# Shaping a nanobody against a Chitinophaga excisionase family protein

The target, an excisionase family DNA binding protein from Chitinophaga, possibly a single domain of it: MESIQIVSLSVAELQQMLDKCAQDAANKAVAHIMAVKHDPNEELTVADLADMFHCSKHTIYRRIKGHKISTVKVGRDIAVKRKFLDLIKKPVVTDK

The starting nanobody: EVQLVESGGGLVQPGGSLRLSCAASDYDVDLLDVGWYRQAPGKGREFVAAIDFYDNIYYADSVKGRFTISRDNSKNTVYLQMNSLRAEDTAVYYCAASYAGGGEYDYWGQGTQVTVSS

The two are predicted to dock like this:
């Protein structure tokens, strides 16, 4: 024989449960958005990198070559994957 | 803008040698894809040799083993050493360049004449 038990909740308890669910959903959405923003395989062109680091395209090309960073072709330009940004930040001996 | 000036062409006997130079200015030559092309009268422009941004070197089959491309960064110059020259190598030779990774050449020199004749 199965019994059915009705659980009584106050308005305050129900509201607290709803607030927690909404907060948990918001936290998961933010974590997902942050993971997407940090996609290590996102391709950043030389123009994007020059703008991001406030330097010339020449400086970016020099750093790509100097650090031997792998590139991908995007149309008539080249790009690097986001995972190499920390290397792009590092100057090379011939930076000017 | 990168500028290219070719030199070293001339008249040479079959079996002889010439070295072509492509001097680049206003940009570092080791950050360019650089290639040599040639055009004989009445024919289309033909690929000869190239050195790319990553220092890979390419040759057309017709010149492989006879021609050597090289780069001297201290002189900002790319060279084409042409040995064992033949009459069919007679052409205007053009140096071409692009910014890295483009696959197409945007800048061309004016050309230098190479004539192989007895």
């Amino acid at each position: 024989m199965e019994s059915i038990q009705i659980v009584s909740l106050s308005v305050a308890e129900l509201q607290q449960m709803l607030d927690k669910c909404a907060q948990d959903a918001a936290n998961k959405a933010v974590a997902h958005i942050m993971a997407v923003k940090h996609d290590p395989n996102e391709e950043l062109t030389v123009a994007d990198l020059a703008d991001m680091f406030h330097c010339s395209k020449h400086t970016i090309y020099r750093r790509i070559k100097g650090h031997k960073i792998s590139t991908v072709k995007v149309g008539r330009d080249i790009a690097v994957k986001r995972k190499f940004l920390d290397l792009i930040k590092k100057p090379v001996v011939t930076d000017k | 803008e990168v500028q290219l000036v070719e030199s070293g062409g001339g008249l040479v006997q079959p079996g002889g040698s010439l070295r072509l130079s492509c001097a680049a200015s206003d940009y570092d030559v080791d950050l360019l894809d650089v290639g040599w092309y040639r055009q004989a009268p009445g024919k289309g422009r033909e690929f000869v040799a190239a050195i790319d941004f990553y220092d890979n070197i390419y040759y057309a089959d017709s010149v492989k083993g006879r021609f050597t491309i090289s780069r001297d960064n201290s002189k900002n110059t790319v060279y084409l050493q042409m040995n064992s020259l033949r009459a069919e190598d007679t052409a205007v030779y053009y140096c071409a360049a692009s910014y890295a990774g483009g696959g197409e050449y945007d800048y061309w020199g004016q050309g230098t004449q190479v004539t192989v004749s007895s």

Let us begin with the site. The target offered His58, Tyr61, Arg62, Ile64 and Lys65 on helices, Lys73, Asp77 and Ile78 on strands, and Thr71, Gly75 and Arg76 in loops. It was a largely basic surface with some hydrophobic side chains among the charges.

The nanobody, numbered sequentially along its chain, approached with all three binding loops. CDR1 and CDR2 lay mainly against the helical part, while CDR3 reached from the target's Tyr61 toward Lys73 and Arg76.

All structures and outcomes here were computed, and no binding was measured in the laboratory. Each variant was built on the best design so far and compared with it, and mutations always refer to the nanobody.

## 1. Gly102 to Arg

Changing Gly102 to Arg, in CDR3, was predicted to stabilize the complex. Glycine had offered only a backbone hydrogen bond to the target's Lys73. Arginine kept that bond, lay against the target's Arg76 and hydrogen-bonded to its backbone. Two positive charges side by side may look unpromising, but arginines can stack, and the added contact perhaps outweighed the repulsion. This became the best design so far.

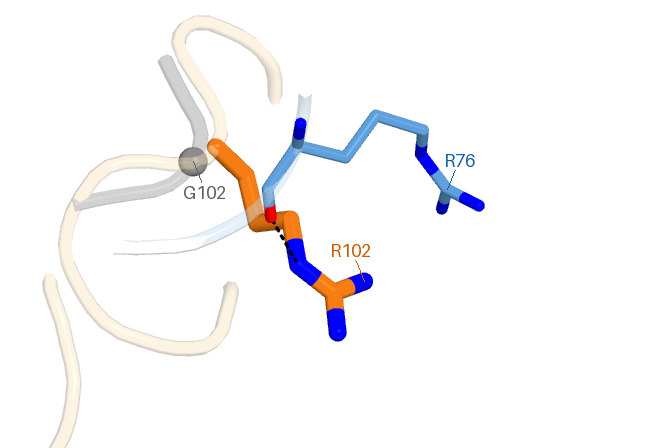
Gly102 to Arg beside the target's Arg76, with the old residue in gray, the new one in orange and the target's residues in blue. In every panel, a dashed line is a polar contact in that particular model; the description keeps to bonds found in a majority of the models.

## 2. Arg102 to Ser

Arg102 to Ser left the predicted stability of the complex about the same. Serine gave up the bond to the target's Lys73 but hydrogen-bonded to Arg76 without bringing a like charge, and the nanobody's Ala100 settled against the target's Ile78. Apparently a small polar residue could serve here too. Arginine stayed.

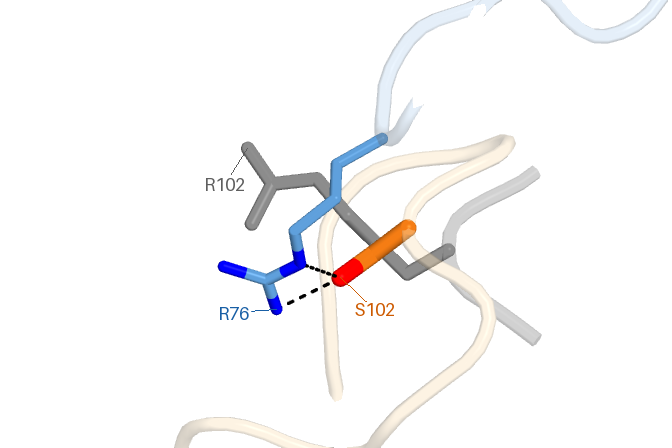
Arg102 to Ser, shown with the target's Arg76.

## 3. Leu31 to His

Leu31 to His, in CDR1, was predicted to destabilize the complex severely. Leucine had nestled among the target's His58, Tyr61, Arg62 and Lys65, and with histidine the nanobody could no longer be placed reliably. A flat, polar ring probably fitted poorly between an aromatic residue and the greasy stems of basic side chains. Leucine was kept.

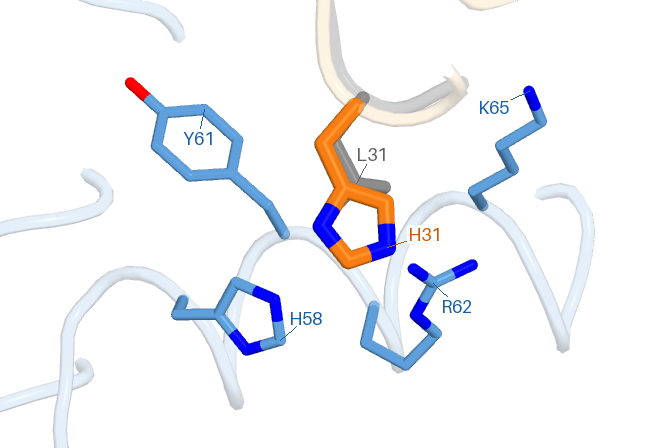
Leu31 to His, overlaid on the earlier design's pose, with the target's His58, Tyr61, Arg62 and Lys65.

## 4. Arg102 to Asp

With Arg102 changed to Asp, the prediction was a less stable complex. Aspartate formed the salt bridge you would expect with the target's Arg76, but the hydrogen bonds at this position and the packing against Arg76 disappeared. Opposite charge seemed a poor substitute for the contacts that arginine or serine made, so the mutation was dropped.

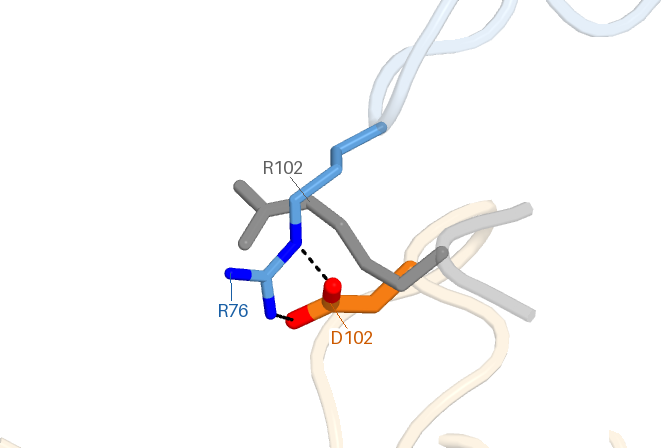
Arg102 to Asp next to the target's Arg76.

## 5. Ala100 to Pro

Ala100 to Pro, in CDR3, was predicted to stabilize the complex. Alanine had only grazed the target's Tyr61 and Ile78. Proline rested against both, and the nanobody's neighboring Tyr99 also came into contact with Tyr61. Proline's compact ring sits well against aromatic side chains, and it restricts the backbone, which may have helped in this glycine-rich loop. It was carried forward.

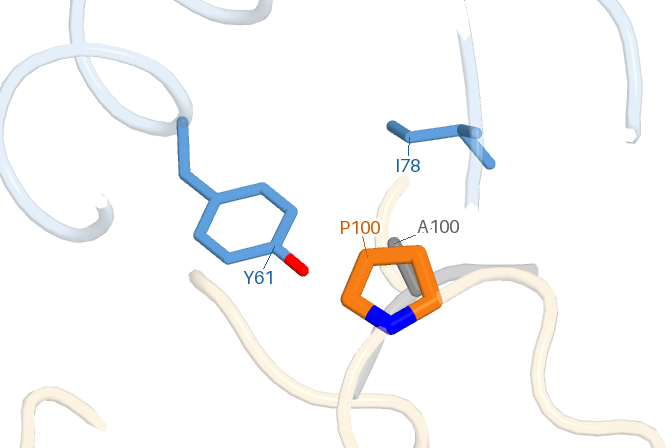
Ala100 to Pro, with the target's Tyr61 and Ile78.

## 6. Phe53 to Leu

A large destabilization was predicted for Phe53 to Leu, in CDR2. Phenylalanine had spanned the target's Tyr61, Ile64 and Lys65, whereas leucine held on to Lys65 alone. Next door, the nanobody's Tyr54 traded its hydrogen bond to the target's Thr71 for one to the backbone of Ile69. Being hydrophobic was apparently not enough without the ring's reach, and phenylalanine remained.

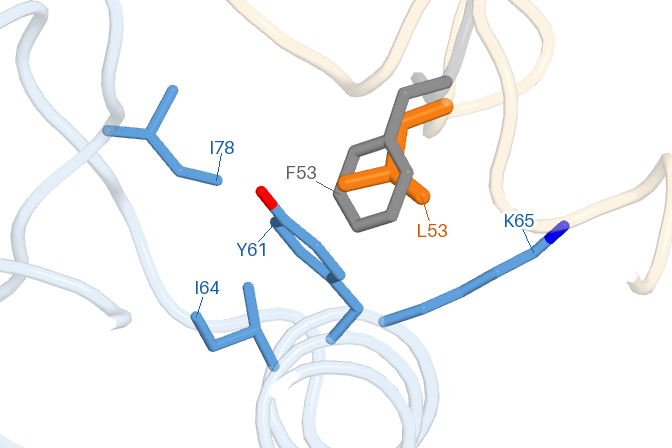
Phe53 to Leu among the target's Tyr61, Ile64, Lys65 and Ile78.

## 7. Ser98 to Ala and Tyr99 to His

Together, Ser98 to Ala and Tyr99 to His were predicted to stabilize the complex. Position 98 had no lasting contact with the target before or after, and His99 merely brushed the target's Tyr61, where tyrosine had leaned on it. The nanobody's Asp30 also lost its salt bridge to Lys65, and Arg102 its hydrogen bond to the Arg76 backbone.

The contacts did not explain this gain, and neither CDR3 mutation was tested alone, so we cannot divide the credit. Both entered the best design so far.

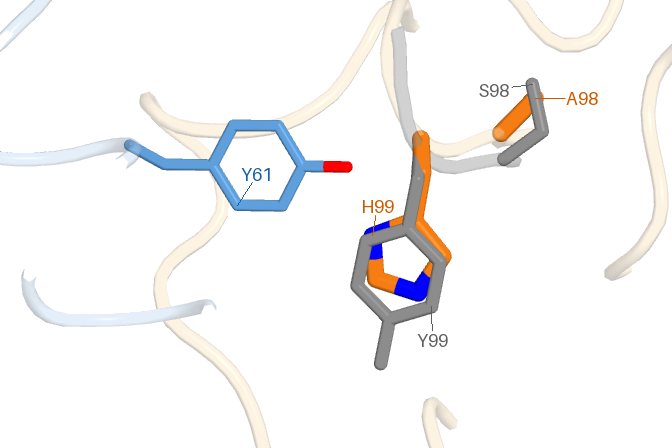
Ser98 to Ala and Tyr99 to His, shown with the target's Tyr61.

## 8. Gly101 to Ser

Gly101 to Ser was predicted to destabilize the complex. This CDR3 glycine had skimmed the target's Lys73, Gly75, Arg76, Asp77 and Ile78. Serine lost touch with Gly75 and Asp77 and made no firm contact, although the nanobody's Arg102 regained its bond to the Arg76 backbone. The loop may have needed glycine's small size or backbone freedom here. Glycine stayed.

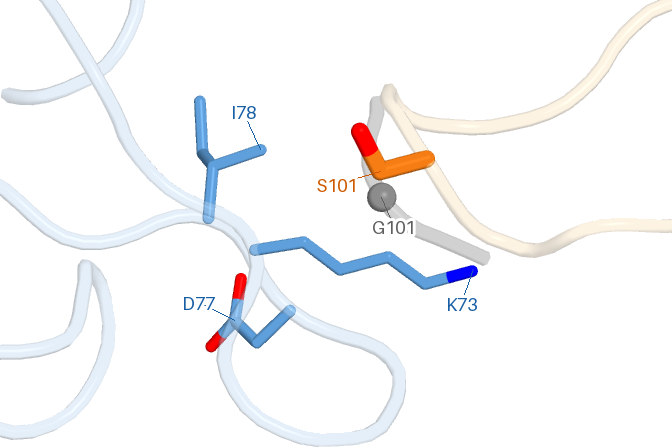
Gly101 to Ser near the target's Lys73, Asp77 and Ile78.

## 9. Asp30 to Leu

Back in CDR1, Asp30 to Leu lowered the predicted stability of the complex. Leucine kept the backbone hydrogen bond to the target's Lys65 and lay along that residue, but could not replace the salt bridge to Arg62. The nanobody's Asp28 lost its own bridge to Arg62 as well, suggesting that the two acids worked together. Aspartate was retained.

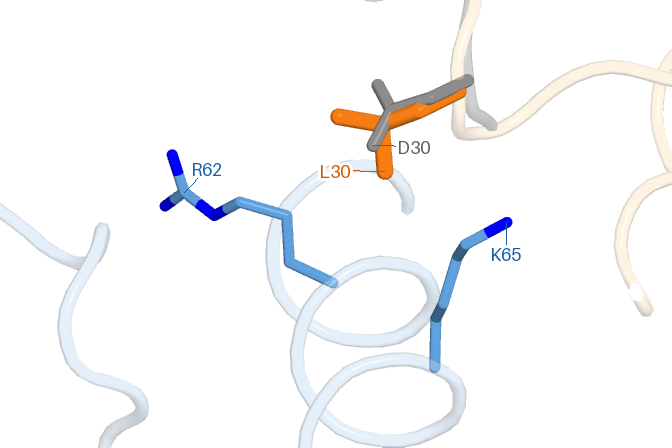
Asp30 to Leu, with the target's Arg62 and Lys65.

## 10. Asp28 to Ser and Asp30 to Leu

Combining Asp28 to Ser with Asp30 to Leu was predicted to destabilize the complex greatly. No dependable binding arrangement emerged. Both aspartates had paired with the target's Arg62, and Asp28 had also hydrogen-bonded to His58, so CDR1 had probably lost its electrostatic anchor. The pair was discarded.

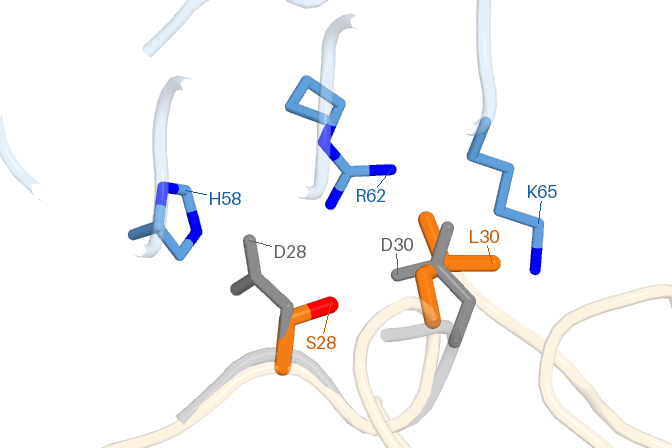
Asp28 to Ser and Asp30 to Leu, overlaid on the earlier design's pose, with the target's His58, Arg62 and Lys65.

## 11. Asp28 to Ser

On its own, Asp28 to Ser was also predicted to destabilize the complex, though less than the double mutation. Serine hydrogen-bonded to the target's His58 and Arg62, but the salt bridges to Arg62 from both Asp28 and Asp30 were gone. Removing either acid had now disturbed the other, and neutral hydrogen bonds seemed unable to compensate. Asp28 stayed.

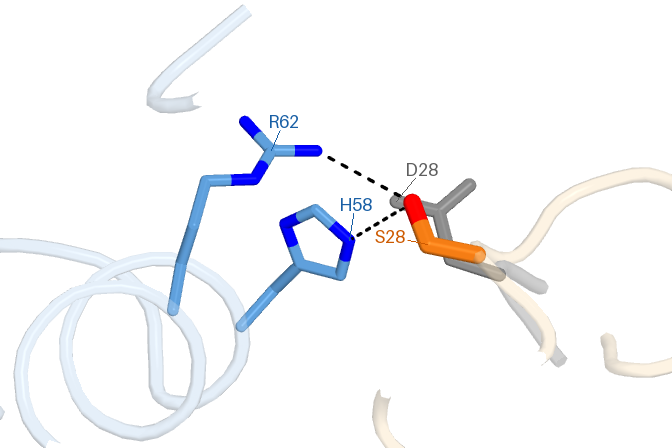
Asp28 to Ser beside the target's His58 and Arg62.

## 12. Pro100 to Ile

For Pro100 to Ile, the predicted stability of the complex fell sharply. Isoleucine touched the target's Tyr61 and Ile78 just as proline had, so those contacts did not account for the fall. Farther away, the nanobody's Asp28 no longer lay against His58, while Asp30 and Tyr54 gained polar contacts. A bulkier, branched residue may have shifted the whole fit. Proline was kept.

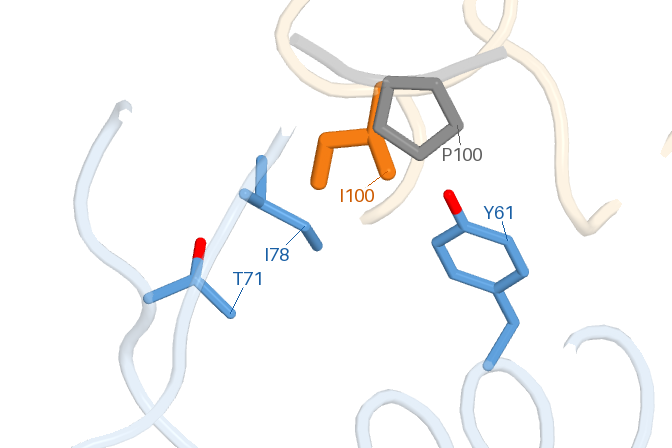
Pro100 to Ile, with the target's Tyr61, Thr71 and Ile78.

## 13. Phe53 to Gln

Phe53 to Gln was predicted to destabilize the complex heavily, and left the nanobody's placement uncertain. A flexible, polar amide had replaced the ring that covered the target's Tyr61, Ile64 and Lys65. Taken with the leucine variant, this suggested a need for a broad hydrophobic face. The best design so far was unchanged.

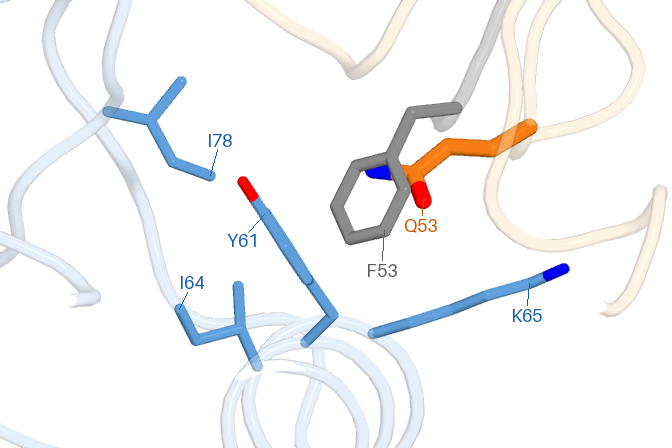
Phe53 to Gln among the target's Tyr61, Ile64, Lys65 and Ile78.

## 14. Asp28 to Tyr

Turning Asp28 to Tyr brought a large predicted destabilization. Tyrosine lay against the target's His58 and Arg62, but made neither the hydrogen bond nor the salt bridge. Serine, which at least kept hydrogen bonds, had cost less, so polar pairing seemed to matter more here than covering surface. Aspartate remained.

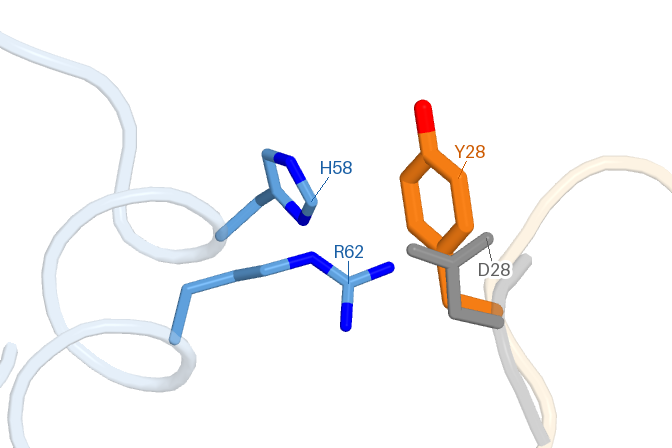
Asp28 to Tyr against the target's His58 and Arg62.

## 15. Pro100 to Ala and Arg102 to Ser

Pro100 to Ala, made together with Arg102 to Ser, was predicted to destabilize the complex. Alanine reached the target's Ile78 but no longer rested on Tyr61, while serine again hydrogen-bonded to Arg76. Serine alone had made little difference in an earlier design, which pointed to the loss of proline as the likelier cause. Neither mutation was kept.

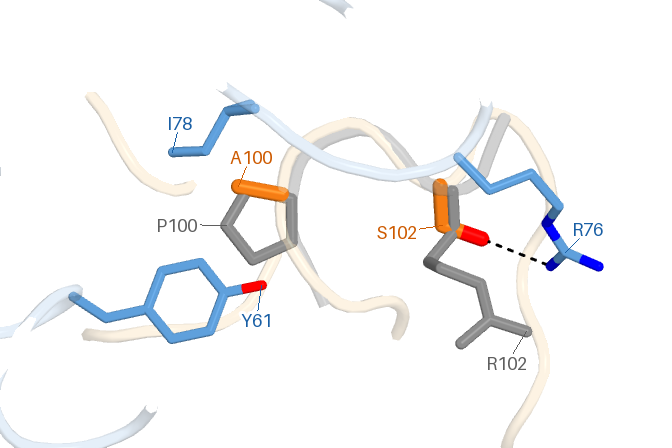
Pro100 to Ala and Arg102 to Ser, with the target's Tyr61, Arg76 and Ile78.

## 16. Leu31 to Phe

Leu31 to Phe made the predicted complex far less stable. Leucine had fitted against the target's His58, Tyr61 and Arg62, and phenylalanine yielded no trustworthy pose. Since a polar ring and a nonpolar ring had both fared badly, the likely problem was shape. Leucine stayed in place.

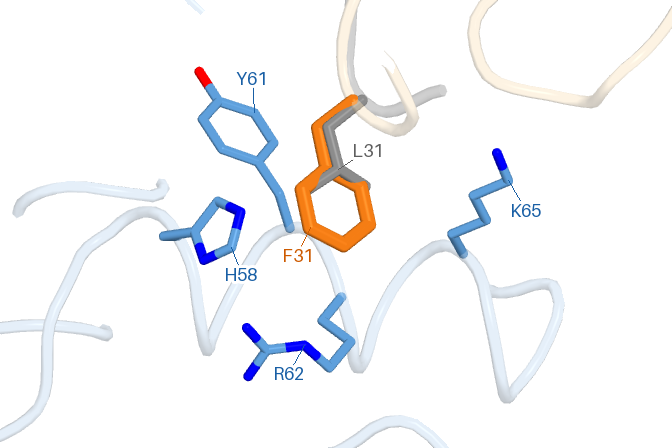
Leu31 to Phe, overlaid on the earlier design's pose, with the target's His58, Tyr61, Arg62 and Lys65.

## 17. Pro100 to Asp

Pro100 to Asp was predicted to destabilize the complex drastically, with no convincing placement of the nanobody. However basic the site was overall, this position faced the target's Tyr61 and Ile78. Burying a charge there, while giving up proline's rigidity, was probably costly, and the mutation was set aside.

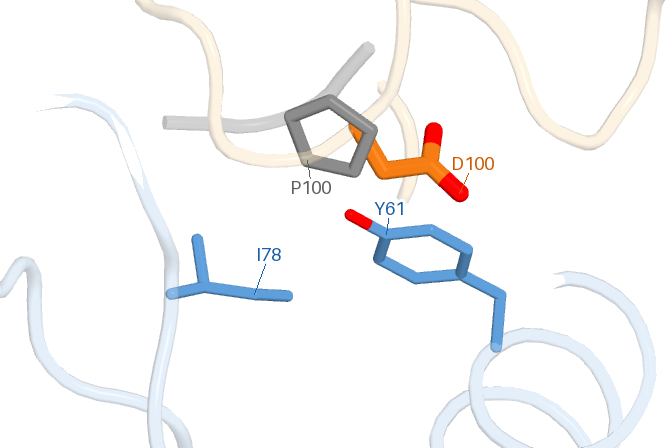
Pro100 to Asp, shown with the target's Tyr61 and Ile78.

## What this target wants from a binder

The best design overall was variant 7, carrying Ser98 to Ala, Tyr99 to His, Ala100 to Pro and Gly102 to Arg. It was predicted to form a far more stable complex than the starting nanobody, with a confidently modelled interface.

Its sequence: EVQLVESGGGLVQPGGSLRLSCAASDYDVDLLDVGWYRQAPGKGREFVAAIDFYDNIYYADSVKGRFTISRDNSKNTVYLQMNSLRAEDTAVYYCAAAHPGRGEYDYWGQGTQVTVSS

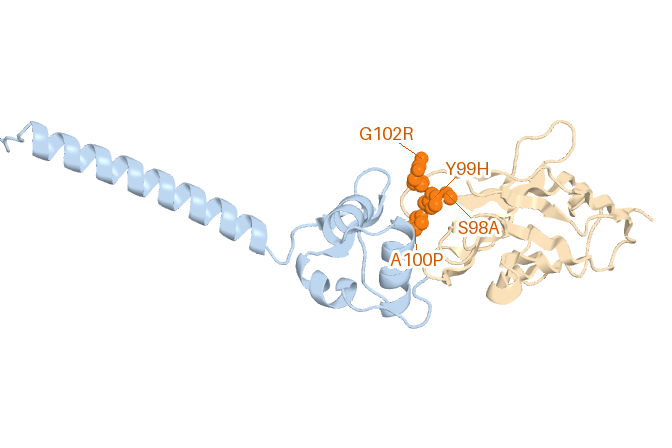
The whole final complex, with the target in pale blue, the nanobody in pale orange and the side chains that differ from the start as orange spheres.

So what should we take away? The predictions favored a closely fitted hydrophobic center around the target's Tyr61. The nanobody supplied it with an aliphatic leucine at 31, an aromatic phenylalanine at 53 and a compact proline at 100, which also reached the target's Ile78.

At the edge, they favored aspartates at 28 and 30, both paired with the target's Arg62. The nanobody's Tyr27, Tyr54, Asp55 and Glu104 met the target's His58, Thr71, Lys65 and Arg76 respectively, but were never varied. In CDR3, glycine was preferred to serine at 101, arginine and serine did about equally well at 102, and Ala98 with His99 helped as a pair for unclear reasons.

The predictions argued against rings at 31, smaller or polar side chains at 53, branched bulk or negative charge at 100, and removing either CDR1 acid at the interface. They also argued against aspartate at 102: even on this basic target, a new salt bridge did not guarantee a more stable modelled complex.